A tryptophan sits in the middle of our site, the second one in the Pro-Trp-Trp-Pro motif that gives this fold its name. Our target is the PWWP domain of PWWP domain-containing protein 3 from Schizosaccharomyces pombe, and our binder is a nanobody.

Here is the target: NGEYVLAKMSSFPWWPARVASQKSIPTEVRERLKRNFRMDNGIFVQFLPSRDYAIISSSNVLPLTVD

And here is the starting binder: QLQLQESGPGLVKPSETLSLTCTVSGGSVTSEYVLLSWIRQPPGKGLEWIGHIVDGEIKLYNPSLENRVTISVDTSKNQFSLKLSSVTAADTAVYYCARYRGHPLLGSYSEYRGQGTLVTVSS

Computed backbone of the complex, before any changes:
Amino acid sequence: NGEYVLAKMSSFPWWPARVASQKSIPTEVRERLKRNFRMDNGIFVQFLPSRDYAIISSSNVLPLTVD
Amino acid sequence: QLQLQESGPGLVKPSETLSLTCTVSGGSVTSEYVLLSWIRQPPGKGLEWIGHIVDGEIKLYNPSLENRVTISVDTSKNQFSLKLSSVTAADTAVYYCARYRGHPLLGSYSEYRGQGTLVTVSS
Repeated sequence: NGEYVLAKMSSFPWWPARVASQKSIPTEVRERLKRNFRMDNGIFVQFLPSRDYAIISSSNVLPLTVD
Repeated sequence: QLQLQESGPGLVKPSETLSLTCTVSGGSVTSEYVLLSWIRQPPGKGLEWIGHIVDGEIKLYNPSLENRVTISVDTSKNQFSLKLSSVTAADTAVYYCARYRGHPLLGSYSEYRGQGTLVTVSS
């Protein structure tokens, strides 16, 4: 829904991202991410500044304050 | 070559405002696909993100610092700045500015970080 967050992948530090609606993600990308994610608590994000998409466990997402 | 340099007072009294400036050379503070950041490391502790500027426009703050943090951009001087209000001894740390492109796990990645400046909060 457009919210800004910190998201964590693997051992990499918490990194800024934006929550992405499933419909805003190209279909091929969305389906590939779903195939590789086995849990029901996934949140789609777009990492910044690169704008790469990922699916992240909700336990690895923290909100950011936007100015 | 792209370089970042922190500047500002190294000693700040409790309850006052910590103010630092990062001067960027060899790259613009307003470039698209660029993340500008303020980071700190308190003595004996890990790195802590303070805030980010995405594409020179969108400002994102660590919620643990809430209303105490302001980050700004001065395009005419190619600088970005940090103000942290109402400081206490817990804000003593080495402060770094940084400029990023990419993401380390998902695409090409580059990081340029300043040398760091120690800010001590003390009476």

Every structure and change in binding we discuss is computed, with nothing measured at the bench. Numbering runs sequentially along each chain, without an antibody scheme.

That tryptophan is target W15. The binder's CDR3 loop meets it and the nearby target aromatics F12 and F47, while CDR2 reaches target Y4, L48, R51 and the C-terminal stretch. Each trial mutates the best design so far, which we call the incumbent.

## Trial 1: K59S and Y100E

We begin with K59S in CDR2 and Y100E in CDR3, and get a large predicted loss. In the incumbent, K59 shares a backbone hydrogen bond with target D67, and Y100 rests against target W15. The mutant cannot be placed reliably. A carboxylate may be a poor neighbour for that tryptophan, but we cannot separate the mutations, and we keep neither.

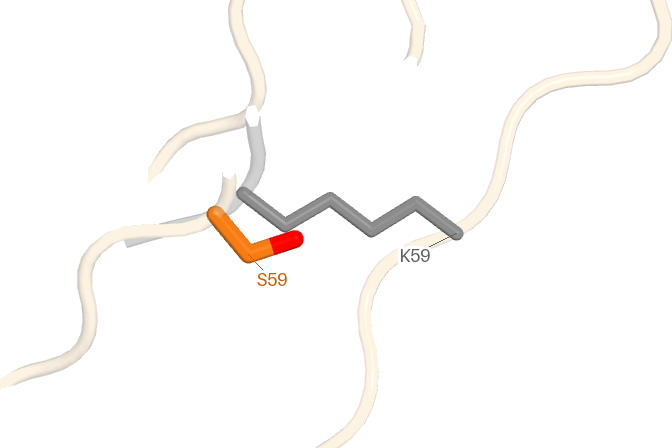
K59S, with the old binder overlaid on the new pose; old side chains are gray, new ones orange and target residues blue, though none is near enough to draw here. Only one of the repeated predictions is pictured each time, with dashes for its possible hydrogen bonds; a bond that most other predictions lack is treated as absent in the text.

## Trial 2: L105P

With L105P in CDR3, the design is predicted to bind more tightly. Leucine touches target M9 and F12, whereas proline touches M9 and F47. Its compact ring may fit this hydrophobic spot while restraining the loop. Farther away, binder W49 picks up target L64, and binder Y61 adds a hydrogen bond to target T65. This becomes our incumbent.

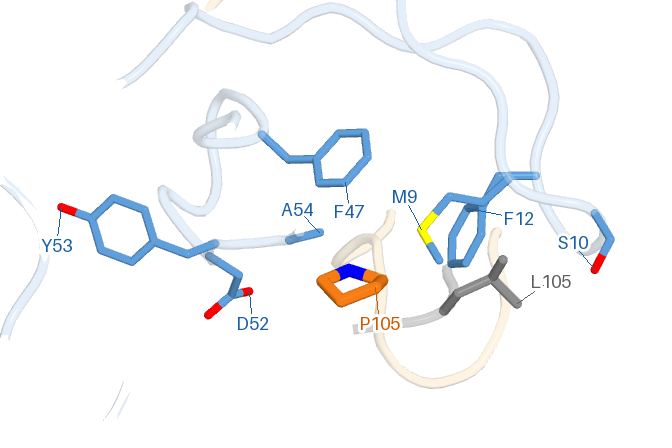
L105P among target M9, F12, F47 and D52.

## Trial 3: H103Y and P104V

Changing the adjacent CDR3 residues, with H103Y and P104V, gives a design that underperforms badly in silico. Tyrosine keeps histidine's contact with target S50 and adds D52. But P104 nestles against target F12, W15 and F47, and valine retains only W15. Poorer filling of that aromatic pocket is a plausible cause, though the tyrosine may contribute. The incumbent stays.

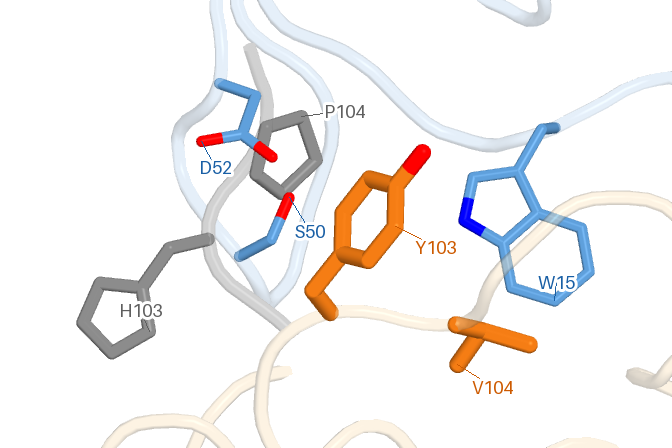
H103Y and P104V near target W15, S50 and D52, with the old binder overlaid on the new pose.

## Trial 4: P104H and G107T

Still in CDR3, P104H with G107T is predicted to bind far more weakly. Histidine brings a polar ring to the position facing the aromatic pocket, and threonine adds a branched side chain where glycine only grazes target S11 and F12. Either might disturb the loop, but no dependable arrangement emerges to tell us. We drop both.

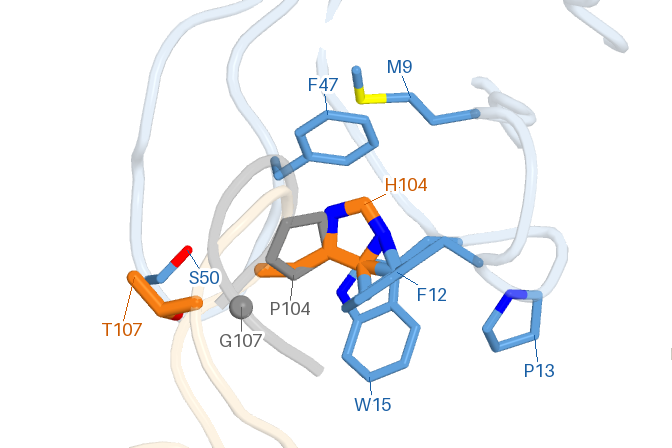
P104H and G107T with target F12, W15 and F47.

## Trial 5: V54Y and Y100M

Next come V54Y in CDR2 and Y100M in CDR3, for a predicted loss. Tyrosine touches target L48 and P49, as valine does, and methionine keeps target W15 while adding P13. Elsewhere, binder I58 loses target Y4 as other contacts form. The contacts don't readily explain this result, and neither mutation is kept.

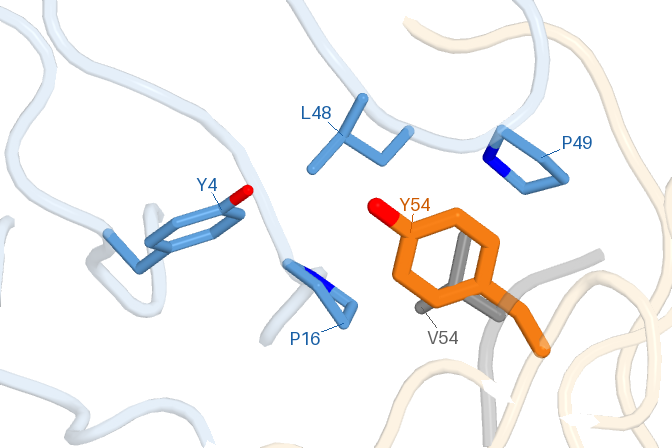
V54Y beside target Y4, P16, L48 and P49.

## Trial 6: G107K

On its own, G107K in CDR3 underperforms in silico. Where glycine merely brushes the target, the new residue makes a hydrogen bond to target S11 involving backbone. Meanwhile, binder K59 and Y61 lose their hydrogen bonds to target D67 and T65. Perhaps making room for a side chain here shifts how the whole binder sits. Glycine stays.

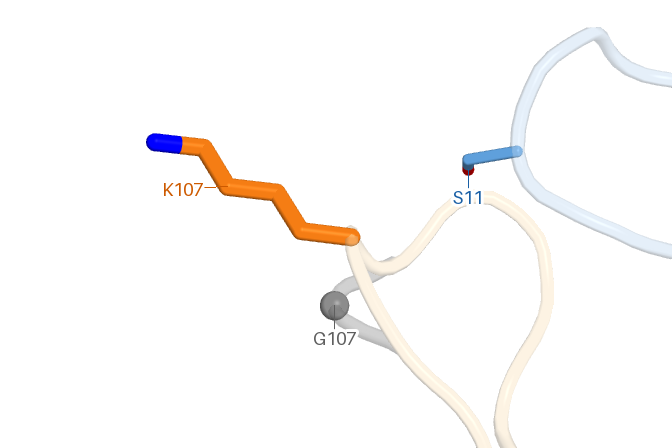
G107K next to target S11.

## Trial 7: D55Y and L60Q

In CDR2, D55Y and L60Q together bring a large predicted loss. The incumbent's D55 touches target P49 and forms a salt bridge with R51, while its L60 lies against target Y4, P16, L64 and V66. The mutant's placement is uncertain, so we reason from chemistry: tyrosine removes the charge, and glutamine offers a polar amide to a greasy patch. Either could be costly, and we keep neither.

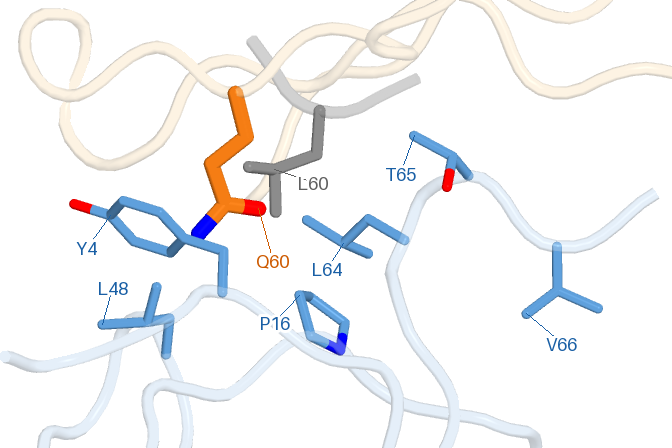
L60Q among target Y4, P16, L64 and V66.

## Trial 8: V54F and P105F

Now we take V54F in CDR2 and P105F in CDR3, and the design is predicted to bind much more weakly. Both replace compact residues, valine against target L48 and P49, and proline against target M9 and F47. The phenyl rings may be too bulky, though we have no trustworthy pose in which to check. The incumbent holds.

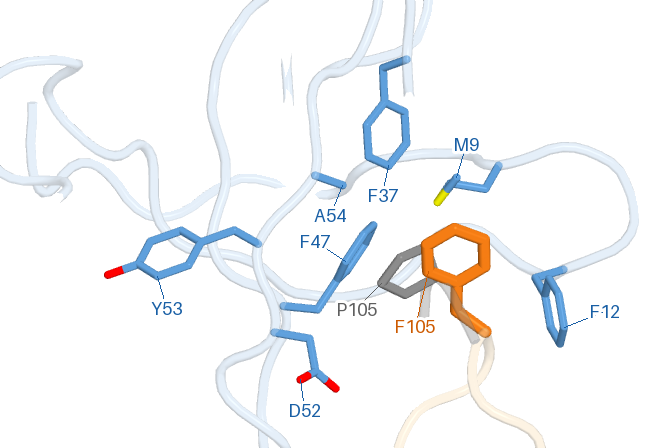
P105F with target M9, F12, F37 and F47.

## Trial 9: P104K and P105Y

The CDR3 pair P104K and P105Y underperforms by a wide margin in silico. Lysine keeps target F12 and W15 and hydrogen-bonds to the backbone of P13, but lets go of F47. Tyrosine keeps target M9 and F47 and adds F37, D52, Y53 and A54. Yet binder L35, W49 and I58 lose target P49, L64 and Y4, respectively. Larger residues at the pocket may pull other parts out of place, and we discard both.

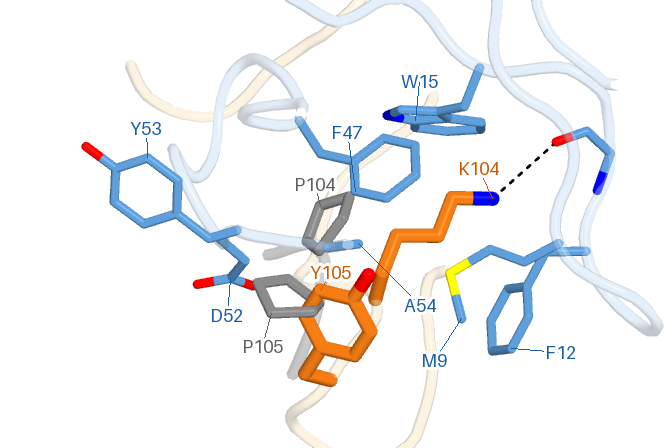
P104K and P105Y near target M9, F12, W15 and F47, with the old binder overlaid on the new pose.

## Trial 10: I58F and P104I

Combining I58F in CDR2 with P104I in CDR3 leaves predicted binding about level. Phenylalanine keeps target Y4 and adds V66. Isoleucine preserves proline's contacts with target F12, W15 and F47, and gains a backbone hydrogen bond to S50. This suggests that another aliphatic residue can serve if it spans the pocket, although the mutations could be offsetting each other. We stay with the incumbent.

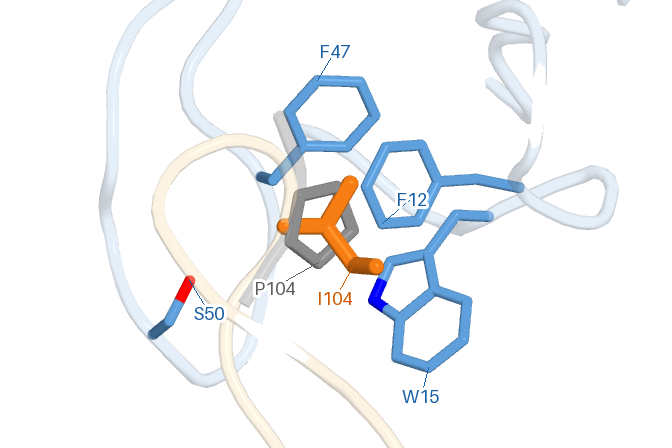
P104I with target F12, W15, F47 and S50.

## Trial 11: Y33W

Over in CDR1, Y33W makes essentially no predicted difference. Tyrosine leans on target S50, and tryptophan extends that to P49. Elsewhere, binder Y61 gives up a hydrogen bond to target T65, and binder P63 leaves target L64. The larger ring seems to offer no net advantage, so tyrosine remains.

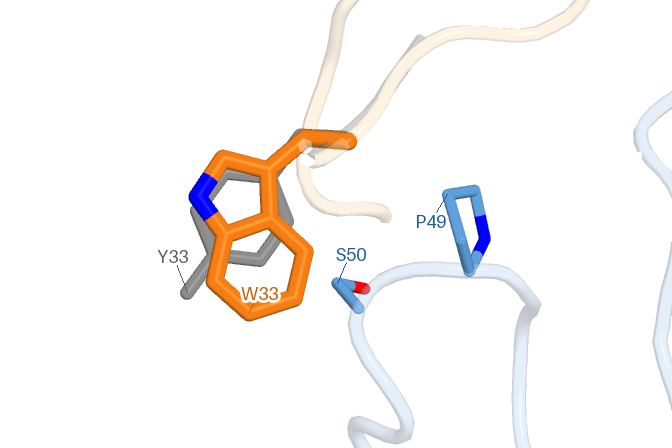
Y33W beside target P49 and S50.

## Trial 12: H103R and P105A

Back in CDR3, H103R with P105A is predicted to bind more weakly. Arginine touches target S50, just as histidine does. Alanine keeps target F47 and picks up D52, including a backbone hydrogen bond, but loses M9. The missing methionine contact or a looser loop may be responsible, though neither mutation is tested alone. We set this design aside.

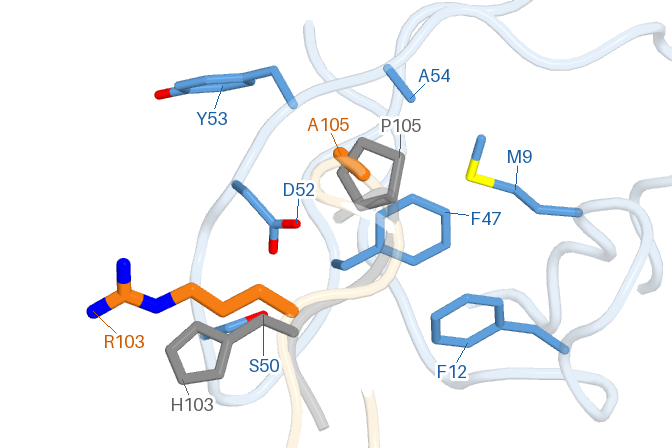
H103R and P105A near target M9, F47, S50 and D52.

## Trial 13: L35Y and R101M

A design carrying L35Y in CDR1 and R101M in CDR3 outperforms the incumbent in silico. Tyrosine meets the same target residues as leucine, W15, P16 and P49, and methionine, like arginine, only skims W15. So the contacts offer little explanation. An aromatic ring may suit that tryptophan and those prolines, or removing a charge near them may help. We carry both mutations forward, alongside L105P.

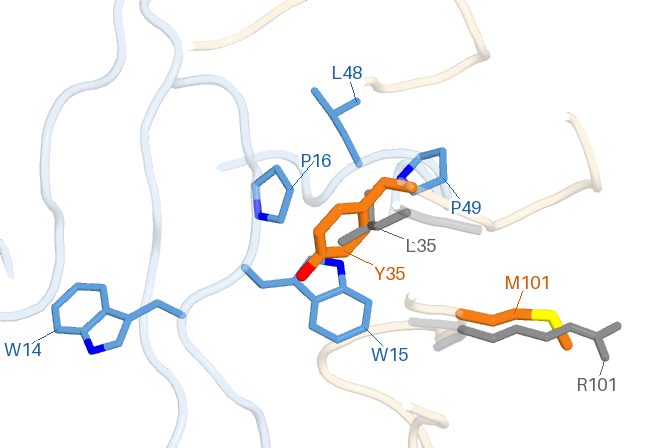
L35Y and R101M with target W15, P16 and P49.

## Trial 14: K59T and H103R

From K59T in CDR2 and H103R in CDR3, we get a predicted gain. Position 103 trades its contact with target S50 for a salt bridge with target D52. Threonine has no stable partner, and the backbone hydrogen bonds from binder positions 59 and 61 to target D67 and T65 disappear.

The salt bridge is the tempting explanation, but the mutations come together. Remember, too, that arginine makes no such bridge in trial 12, so its effect may depend on its neighbours. Both mutations join the incumbent.

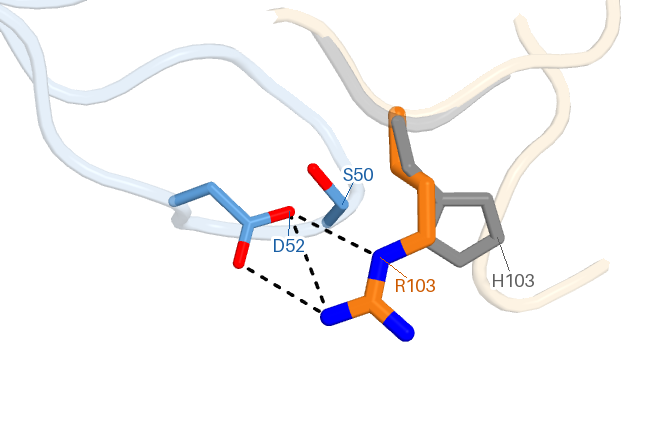
H103R beside target S50 and D52.

## Trial 15: G107I

The single CDR3 mutation G107I produces a large predicted loss. Glycine makes only glancing contact with target F12, and with isoleucine the binder finds no convincing placement. Taken with the lysine and, less directly, the threonine, this suggests that the loop needs glycine's small size or backbone freedom. The incumbent stands.

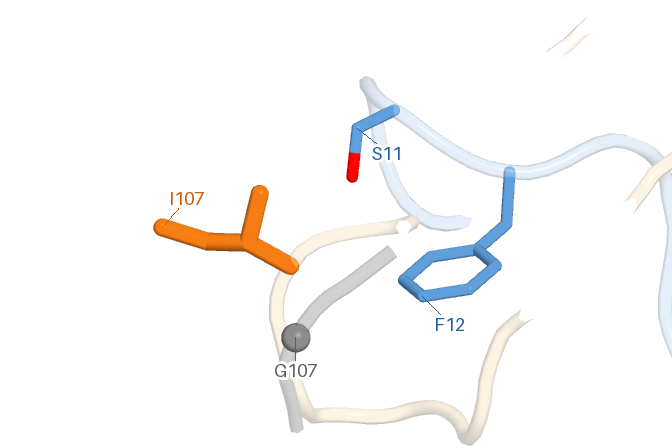
G107I near target S11 and F12.

## What this target wants

Our best design comes from trial 14 and carries L35Y, K59T, R101M, H103R and L105P. It is predicted to bind far more tightly than the starting nanobody, with a confidently modelled interface.

Here is its sequence: QLQLQESGPGLVKPSETLSLTCTVSGGSVTSEYVYLSWIRQPPGKGLEWIGHIVDGEITLYNPSLENRVTISVDTSKNQFSLKLSSVTAADTAVYYCARYMGRPPLGSYSEYRGQGTLVTVSS

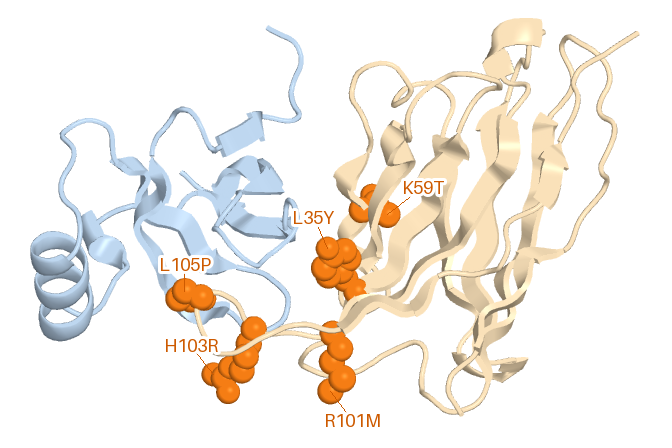
The whole final complex, with the target pale blue, the binder pale orange and side chains that differ from the start as orange spheres.

The predictions favor compact, nonpolar side chains at the aromatic pocket: binder P104 against target F12, W15 and F47, and binder P105 against target M9 and F47. Proline at 105 is the only predicted gain we can assign to one mutation, while isoleucine appears tolerable at 104. Beside the pocket, the favored design covers target W15 with binder Y35 and Y109, and has a neutral methionine at 101.

Around that core, the predictions favor matching chemistry. Binder V54, I58 and L60 present hydrophobic side chains to the surface formed by target Y4, P16, L48 and L64. Binder D55 pairs its negative charge with target R51, and binder R103 its positive charge with target D52.

As for what to avoid, the predictions argue most directly against replacing binder G107. With less certainty, because those mutations come in pairs, they disfavor aromatics at binder positions 54 and 105, polar or charged residues at 104, replacing Y100, and giving up D55 and L60. On this target, extra contacts alone are no promise of a predicted gain.